The target is a putative quinol monooxygenase from an unclassified Mesorhizobium.

Target sequence: MSTRVVDSQFPQASPWGAQGYALIVKLHAVAGMENALERLLMSVVEPTRAEPGCVFYQLNRDIVNPGIFHFYEVYKNRDAFLAHLATPYIRTLLIALQPYLAMDNEMVFLSPCGAMHA

Starting nanobody, numbered sequentially along the chain: QVQLVESGGGSVQAGGSLRLSCAASGSTISDYVLAWFRQAPGKGREGVAVIGETTFYYDAVKGRFTISQDNAKNTLYLQMNSLKPEDTAMYYCAAVRKEDVTKPASFRGLLKYWGQGTQVTVSS

Predicted starting complex, target first:
Amino acid sequence: MSTRVVDSQFPQASPWGAQGYALIVKLHAVAGMENALERLLMSVVEPTRAEPGCVFYQLNRDIVNPGIFHFYEVYKNRDAFLAHLATPYIRTLLIALQPYLAMDNEMVFLSPCGAMHA
Amino acid sequence: QVQLVESGGGSVQAGGSLRLSCAASGSTISDYVLAWFRQAPGKGREGVAVIGETTFYYDAVKGRFTISQDNAKNTLYLQMNSLKPEDTAMYYCAAVRKEDVTKPASFRGLLKYWGQGTQVTVSS
């Protein structure tokens, strides 16, 4: 009970497109904190890529607005995404990054169309 | 509802050490992600360290401060070594339930519970 991620706040996977559970997360750095935010976000990339349920995990810095970061993430299914959120390093990251964020994040949840290219 | 009370602040000369405590009541701290923040006069509140199952230290304190917790005593600690005048601030402990840490948020968005603070003053 107390260890479960709040299940209802994330969309269910599409039953017809269950080739993965993907999302884009957009993060806005406080001016002057861009490099510190990048270092913090990079610290979870390799642990996340090592998760059994992680298909793809890439941090990107917006070319036009370099204070904006985009994660592109793909998980085998929704449960794999929820397991990712429950990891120790993500829980610590989400608290630690708060002073670096100028606004709340934006998330777009996606169902991959067709087979995923490995 | 967790309640947090800091103690252990005081005055110390540069190079000295202090250990802050944050006693929790009303809930078991093992269910929470915990953090230390600080605020110097005329400045915004800044992060010091975060502890859940892993730890994070902000650049200004890395290598000098150690965050830890004792679940049996329901207490969070901050060991502060090699103190500098720039460390002078009111130090606050803060907490959020692990189950409530689900997405990135701006500074005041996730940490729900805060102590009253304890003053640390470092003289040169």

All structures and binding effects described here are predicted by computation, and none is measured in a laboratory.

What does the substitution V101I, in the nanobody's CDR3, do to binding?

Prediction: Affinity is predicted to be higher. Isoleucine touches the same helical target residues as valine: R91, L94 and I95. Nearby, binder T102 gains contact with target L85, and binder F107 gains contact with target V25 and a backbone hydrogen bond to target Q98. The extra carbon may help the whole loop settle. This mutant becomes the parent sequence.

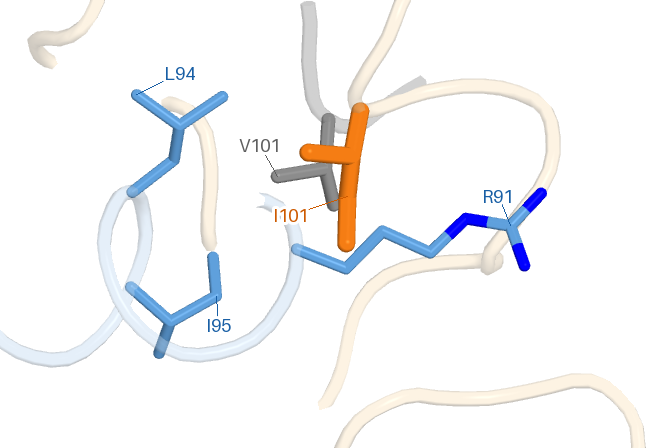
V101I beside target R91, L94 and I95, with the old side chain gray, the new one orange and target residues blue. Each close-up shows one of several predicted models, with close polar atoms joined by dashes; the description keeps to bonds found in a majority of the models.

How does a mutant with D59E in CDR2 and K103Y and F107N in CDR3 compare?

Prediction: It underperforms the parent sequence in silico. E59 keeps the salt bridge to target R39, and Y103 finds hydrophobic contacts including target F10 and F81. However, F107 lies against target V25, L27, L94 and L97, and polar asparagine leaves that pocket for target A102 and M103. This may contribute, though the substitutions are not tested separately. None is kept.

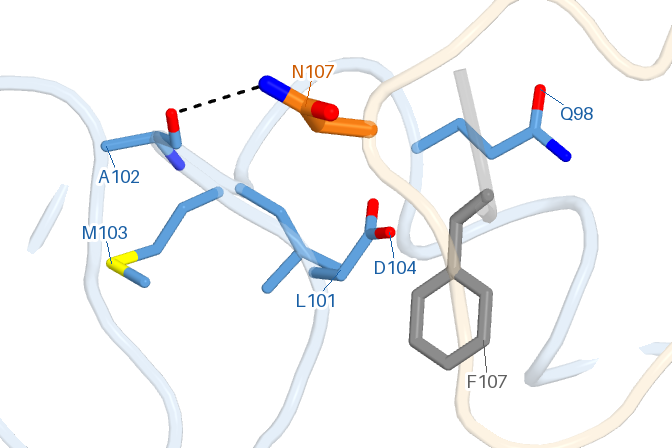
F107N near target Q98 and L101 to D104, with the old binder laid onto the new pose.

What about F107I alone?

Prediction: Modelled affinity is about the same. Isoleucine retains target L94, L97 and L101 but no longer reaches V25 or L27, while binder R108 adds a backbone hydrogen bond to target D104. A smaller hydrophobic side chain seems adequate here. The parent sequence stays.

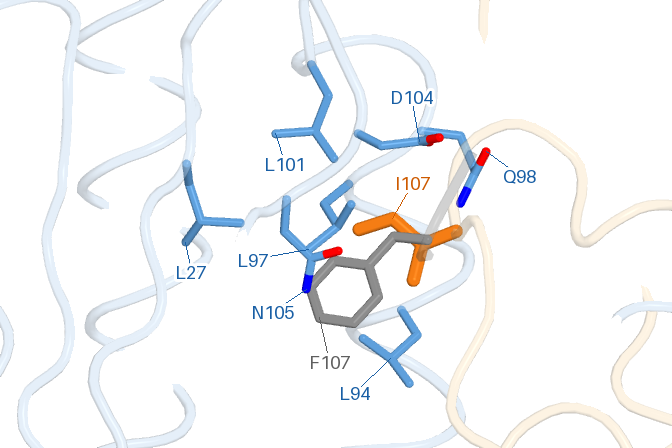
F107I with target L27, L94, L97, Q98 and L101.

Suppose T54I and Y58H in CDR2 are combined with A105S and F107W in CDR3. What follows?

Prediction: The mutant is predicted to bind far more weakly and is discarded. No reliable complex emerges, so its contacts cannot be read. In the parent sequence, T54 hydrogen-bonds to target T92, while Y58 covers target P99 and Y100 and hydrogen-bonds to the backbone of target A96. The shorter histidine might not manage both jobs, but no single substitution can be blamed.

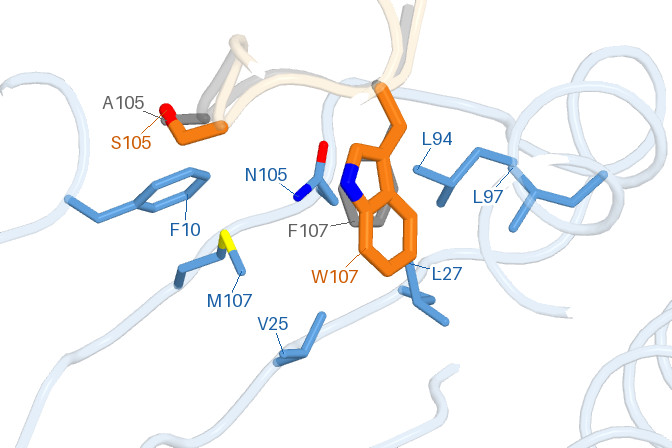
F107W and A105S, shown with target F10, V25, L27, L94 and L97.

How does CDR3 respond to T102W, F107P and R108W?

Prediction: Computed affinity is essentially unchanged. Proline withdraws from the pocket to target L101, M103 and D104. Meanwhile W102 adds contact with target L94, and W108 lies against target Q98 and P99. The tryptophans may make up for the vacated pocket. The parent sequence is retained.

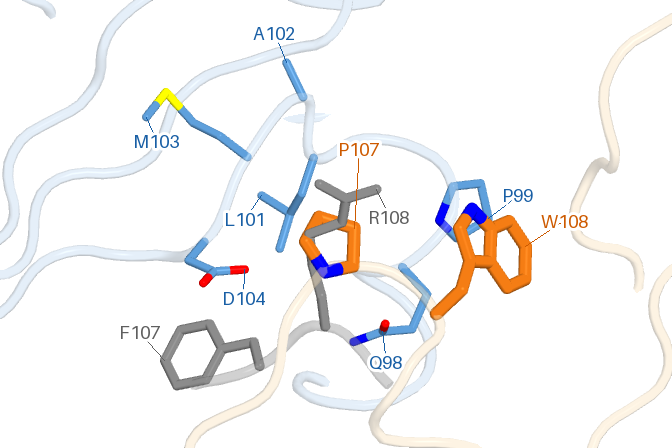
F107P and R108W near target Q98, P99 and L101 to D104, with the old binder laid onto the new pose.

What happens with one substitution in each CDR: A35L, T55Q and R108T?

Prediction: Predicted affinity is much lower. L35 makes fuller contact with target I95, Q55 has no lasting partner, and T108 hydrogen-bonds to target D104 but gives up arginine's contact with M103. Binder F107 also loses target V25 and L27, which suggests the loop is displaced. The mutant is set aside.

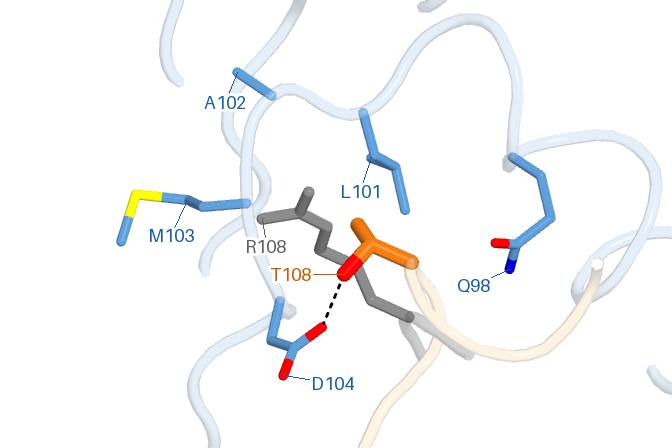
R108T beside target Q98 and L101 to D104.

What is the effect of F56R in CDR2?

Prediction: This mutant is expected to bind much more weakly. Phenylalanine rests on target L40 and A96. Arginine keeps L40, loses A96, and forms hydrogen bonds to target S43, T92 and the backbone of Y89. These probably do not repay the cost of burying a charge on a hydrophobic patch. F56 stays.

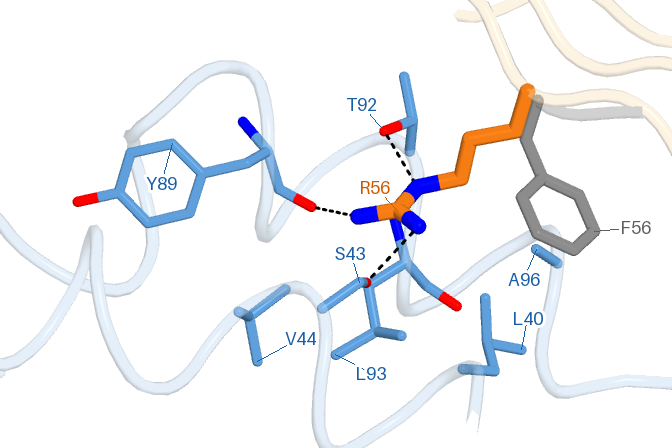
F56R among target L40, S43, Y89, T92, L93 and A96.

Where do E53W and Y58I in CDR2, with P104Y in CDR3, lead?

Prediction: The mutant underperforms by a wide margin in silico, yields no trustworthy binding arrangement and is dropped. Tryptophan cannot reproduce the salt bridge from E53 to target R91, and isoleucine lacks the ring and hydroxyl of Y58. P104 only grazes target Q9 and F10 in the parent sequence. Which change matters most is unresolved.

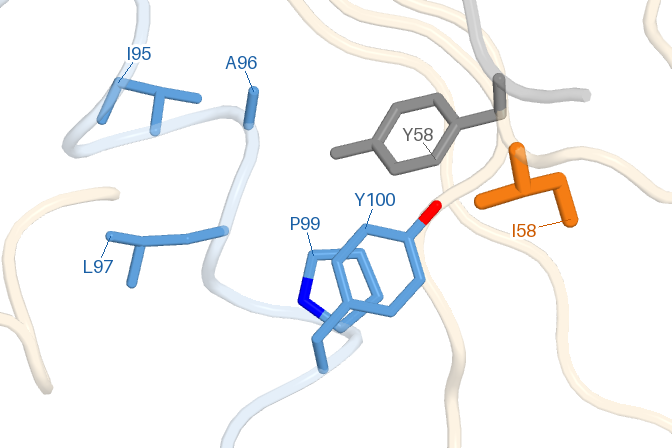
Y58I, shown with target I95, A96, L97, P99 and Y100.

What does F107W do on its own?

Prediction: The nanobody is predicted to bind more tightly. Tryptophan keeps target V25, L27, L94 and L97, trades L101 for the strand residue M107, and adds a backbone hydrogen bond to target D104. The larger ring plausibly fills the pocket better. The earlier loss with F107W therefore seems to involve its companion substitutions. This is the new parent sequence.

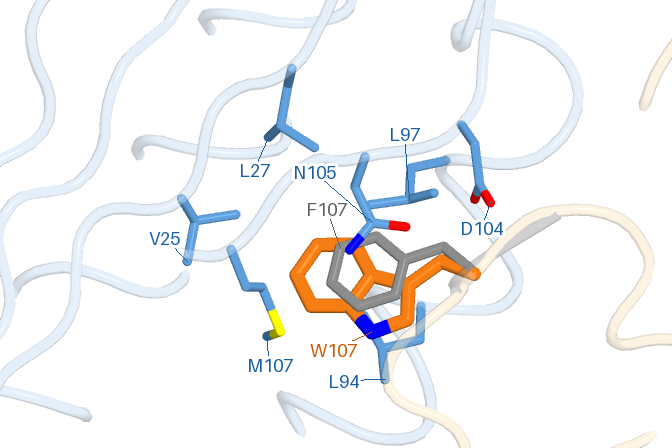
F107W with target V25, L27, L94, L97, D104, N105 and M107.

How do T102V, A105P, S106D and L111Y, all in CDR3, fare together?

Prediction: Modelled affinity is far lower, and the complex is too uncertain to show contacts. In the parent sequence, T102 touches target L85, A105 makes backbone hydrogen bonds to target Q9 and N105, and L111 touches target I95. S106 hydrogen-bonds to target D104, so an aspartate there could be repelled, though this is not isolated. Nothing is carried forward.

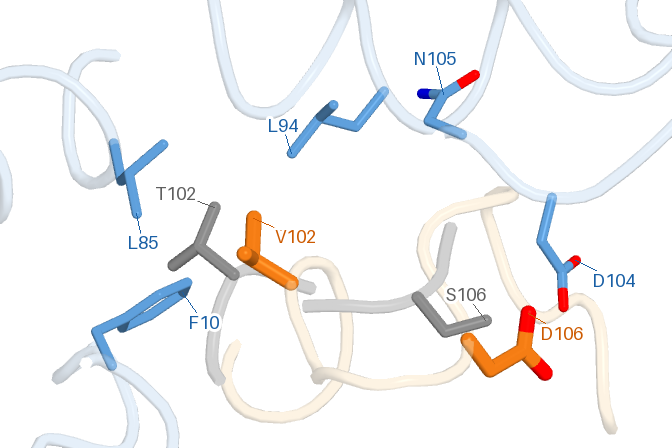
T102V and S106D, shown with target F10, L85, L94, D104 and N105.

What if G52D in CDR2 joins E99D, P104T and A105P in CDR3?

Prediction: This mutant outperforms the parent sequence in silico and replaces it. Where glycine has no steady contact, D52 forms a salt bridge with target R91. P105 gives up the backbone hydrogen bond to target Q9 but rests against Q9 and F10. D99 and T104, like their predecessors, have little or no contact. The salt bridge and proline packing are plausible contributors, although binder T54 loses its hydrogen bond and I101 leaves target L94 and I95.

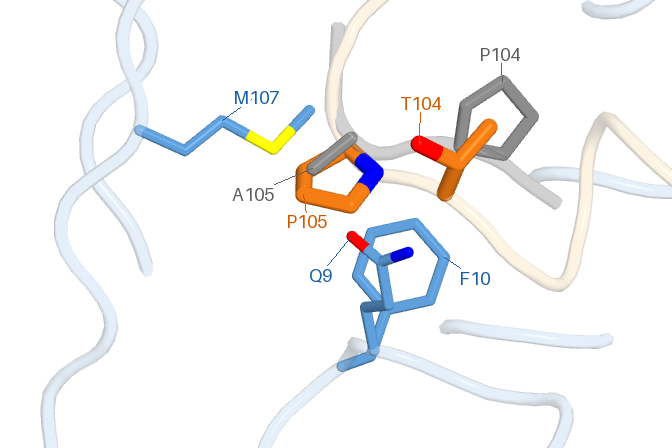
A105P and P104T beside target Q9, F10 and M107.

What comes of D52T and F56Y in CDR2 with R108Y and L111F in CDR3?

Prediction: Predicted affinity is lower. T52 exchanges the salt bridge for a hydrogen bond to target T92, and Y108 loses arginine's hydrogen bonds to the backbone of target L101 and A102. Y56 and F111 add contact with target T92 and I95 respectively, while binder V50 loses target T92 and A96. The lost polar interactions may outweigh the added packing. The parent sequence stands.

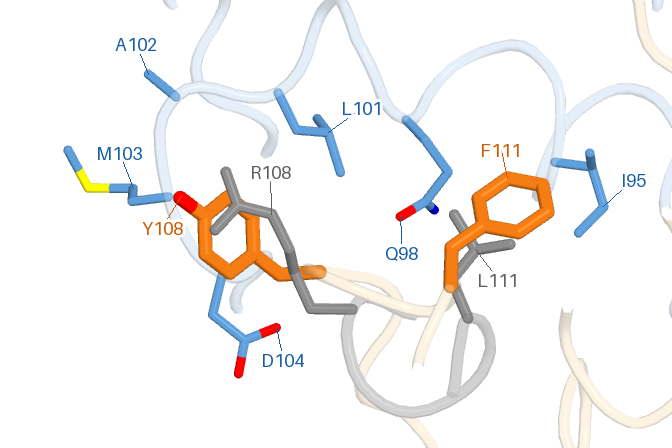
R108Y and L111F near target I95, Q98 and L101 to D104.

And L111F by itself?

Prediction: It is predicted to bind far more weakly. Leucine touches target Q98 in the parent sequence, whereas phenylalanine touches target I95. That small shift does not explain so large a loss, or why the preceding combination suffers less. L111 stays.

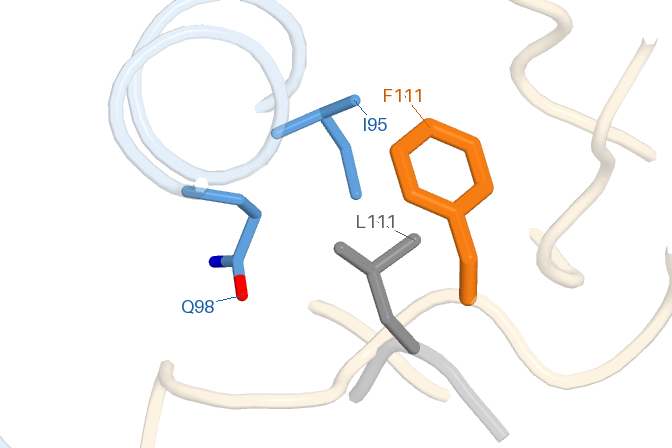
L111F beside target I95 and Q98.

How does the nanobody respond to T54I in CDR2 with V96A and K103D in CDR3?

Prediction: Computed affinity is higher. T54 has no steady contact by this stage, whereas isoleucine lies against target P88, Y89 and T92, a helical surface suited to a nonpolar side chain. Binder A96 still touches target I95, and D103 keeps the backbone hydrogen bond to target Q9. I54 makes the clearest contact gain, but the credit belongs to the set, which becomes the parent sequence.

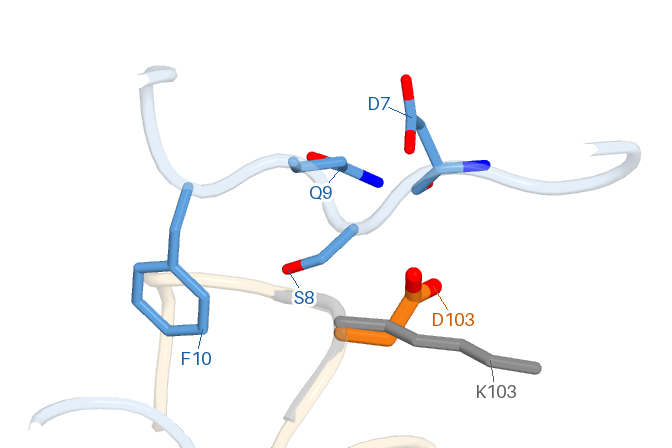
K103D beside target D7, S8, Q9 and F10.

What does V33D do in CDR1?

Prediction: The mutant underperforms heavily in silico. Valine touches target R91 and I95; aspartate forms a salt bridge with R91 but loses I95, as do binder A96 and L110. A charge here apparently disrupts the hydrophobic cluster around I95, and R91 already has acidic partners. V33 is kept.

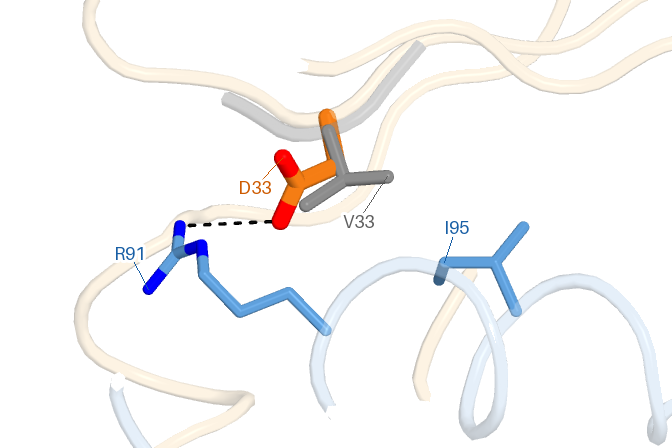
V33D with target R91 and I95.

What is the result of A35F in CDR1, D52V and Y58G in CDR2, and R108I in CDR3?

Prediction: Expected affinity is much lower, with no dependable model of the complex. The substitutions remove the side chains that pair with target R91, cover target P99 and Y100, and hydrogen-bond to target A102. They also add bulk where A35 just reaches target I95. Any of these could matter, and the mutant is rejected.

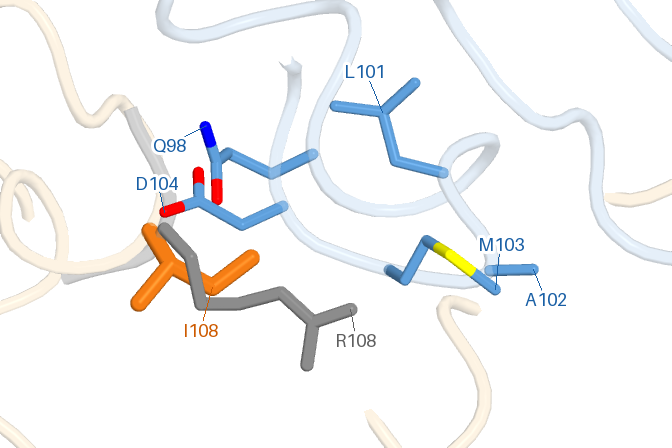
R108I, shown with target Q98 and L101 to D104.

The best design carries G52D, T54I, V96A, E99D, V101I, K103D, P104T, A105P and F107W. It far outperforms the starting nanobody in silico, and its interface is modelled with confidence.

Final sequence: QVQLVESGGGSVQAGGSLRLSCAASGSTISDYVLAWFRQAPGKGREGVAVIDEITFYYDAVKGRFTISQDNAKNTLYLQMNSLKPEDTAMYYCAAARKDDITDTPSWRGLLKYWGQGTQVTVSS

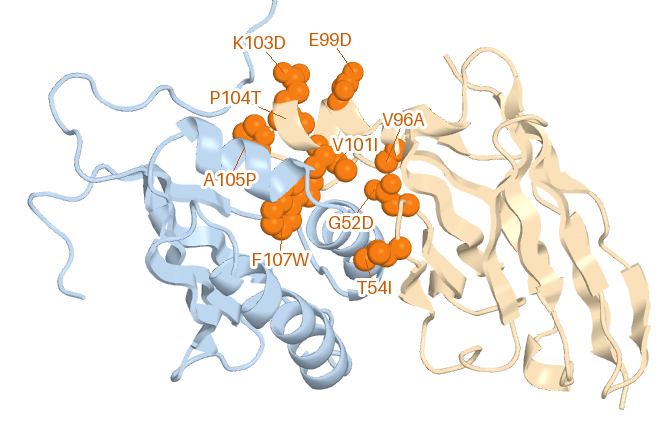
The final complex, with the target pale blue, the binder pale orange and side chains that differ from the start as orange spheres.

So what does this target want from a binder? The predictions favor hydrophobic coverage of its helical face: binder V33, V50, L110 and L111 around target I95, F56 on target L40 and A96, I54 near target P88 and Y89, and I101 against target L85 and R91. Tryptophan at binder position 107 best suits the pocket lined by target V25, L27, L94 and L97, though isoleucine matches phenylalanine there.

The favored polar contacts run from binder D52 and E53 to target R91, from D59 to target R39, and from S106 and R108 to the target loop around D104. The CDR3 backbone also hydrogen-bonds to target Q9, Q98 and N105, with binder P105 resting on target F10. Binder Y58 looks worth keeping, since every mutant that replaces it lacks a reliable complex, although it never changes alone.

The predictions argue against aspartate at binder position 33, arginine at 56 and phenylalanine at 111. In particular, they disfavor gaining a salt bridge or hydrogen bond at the expense of the hydrophobic packing around target I95 and A96.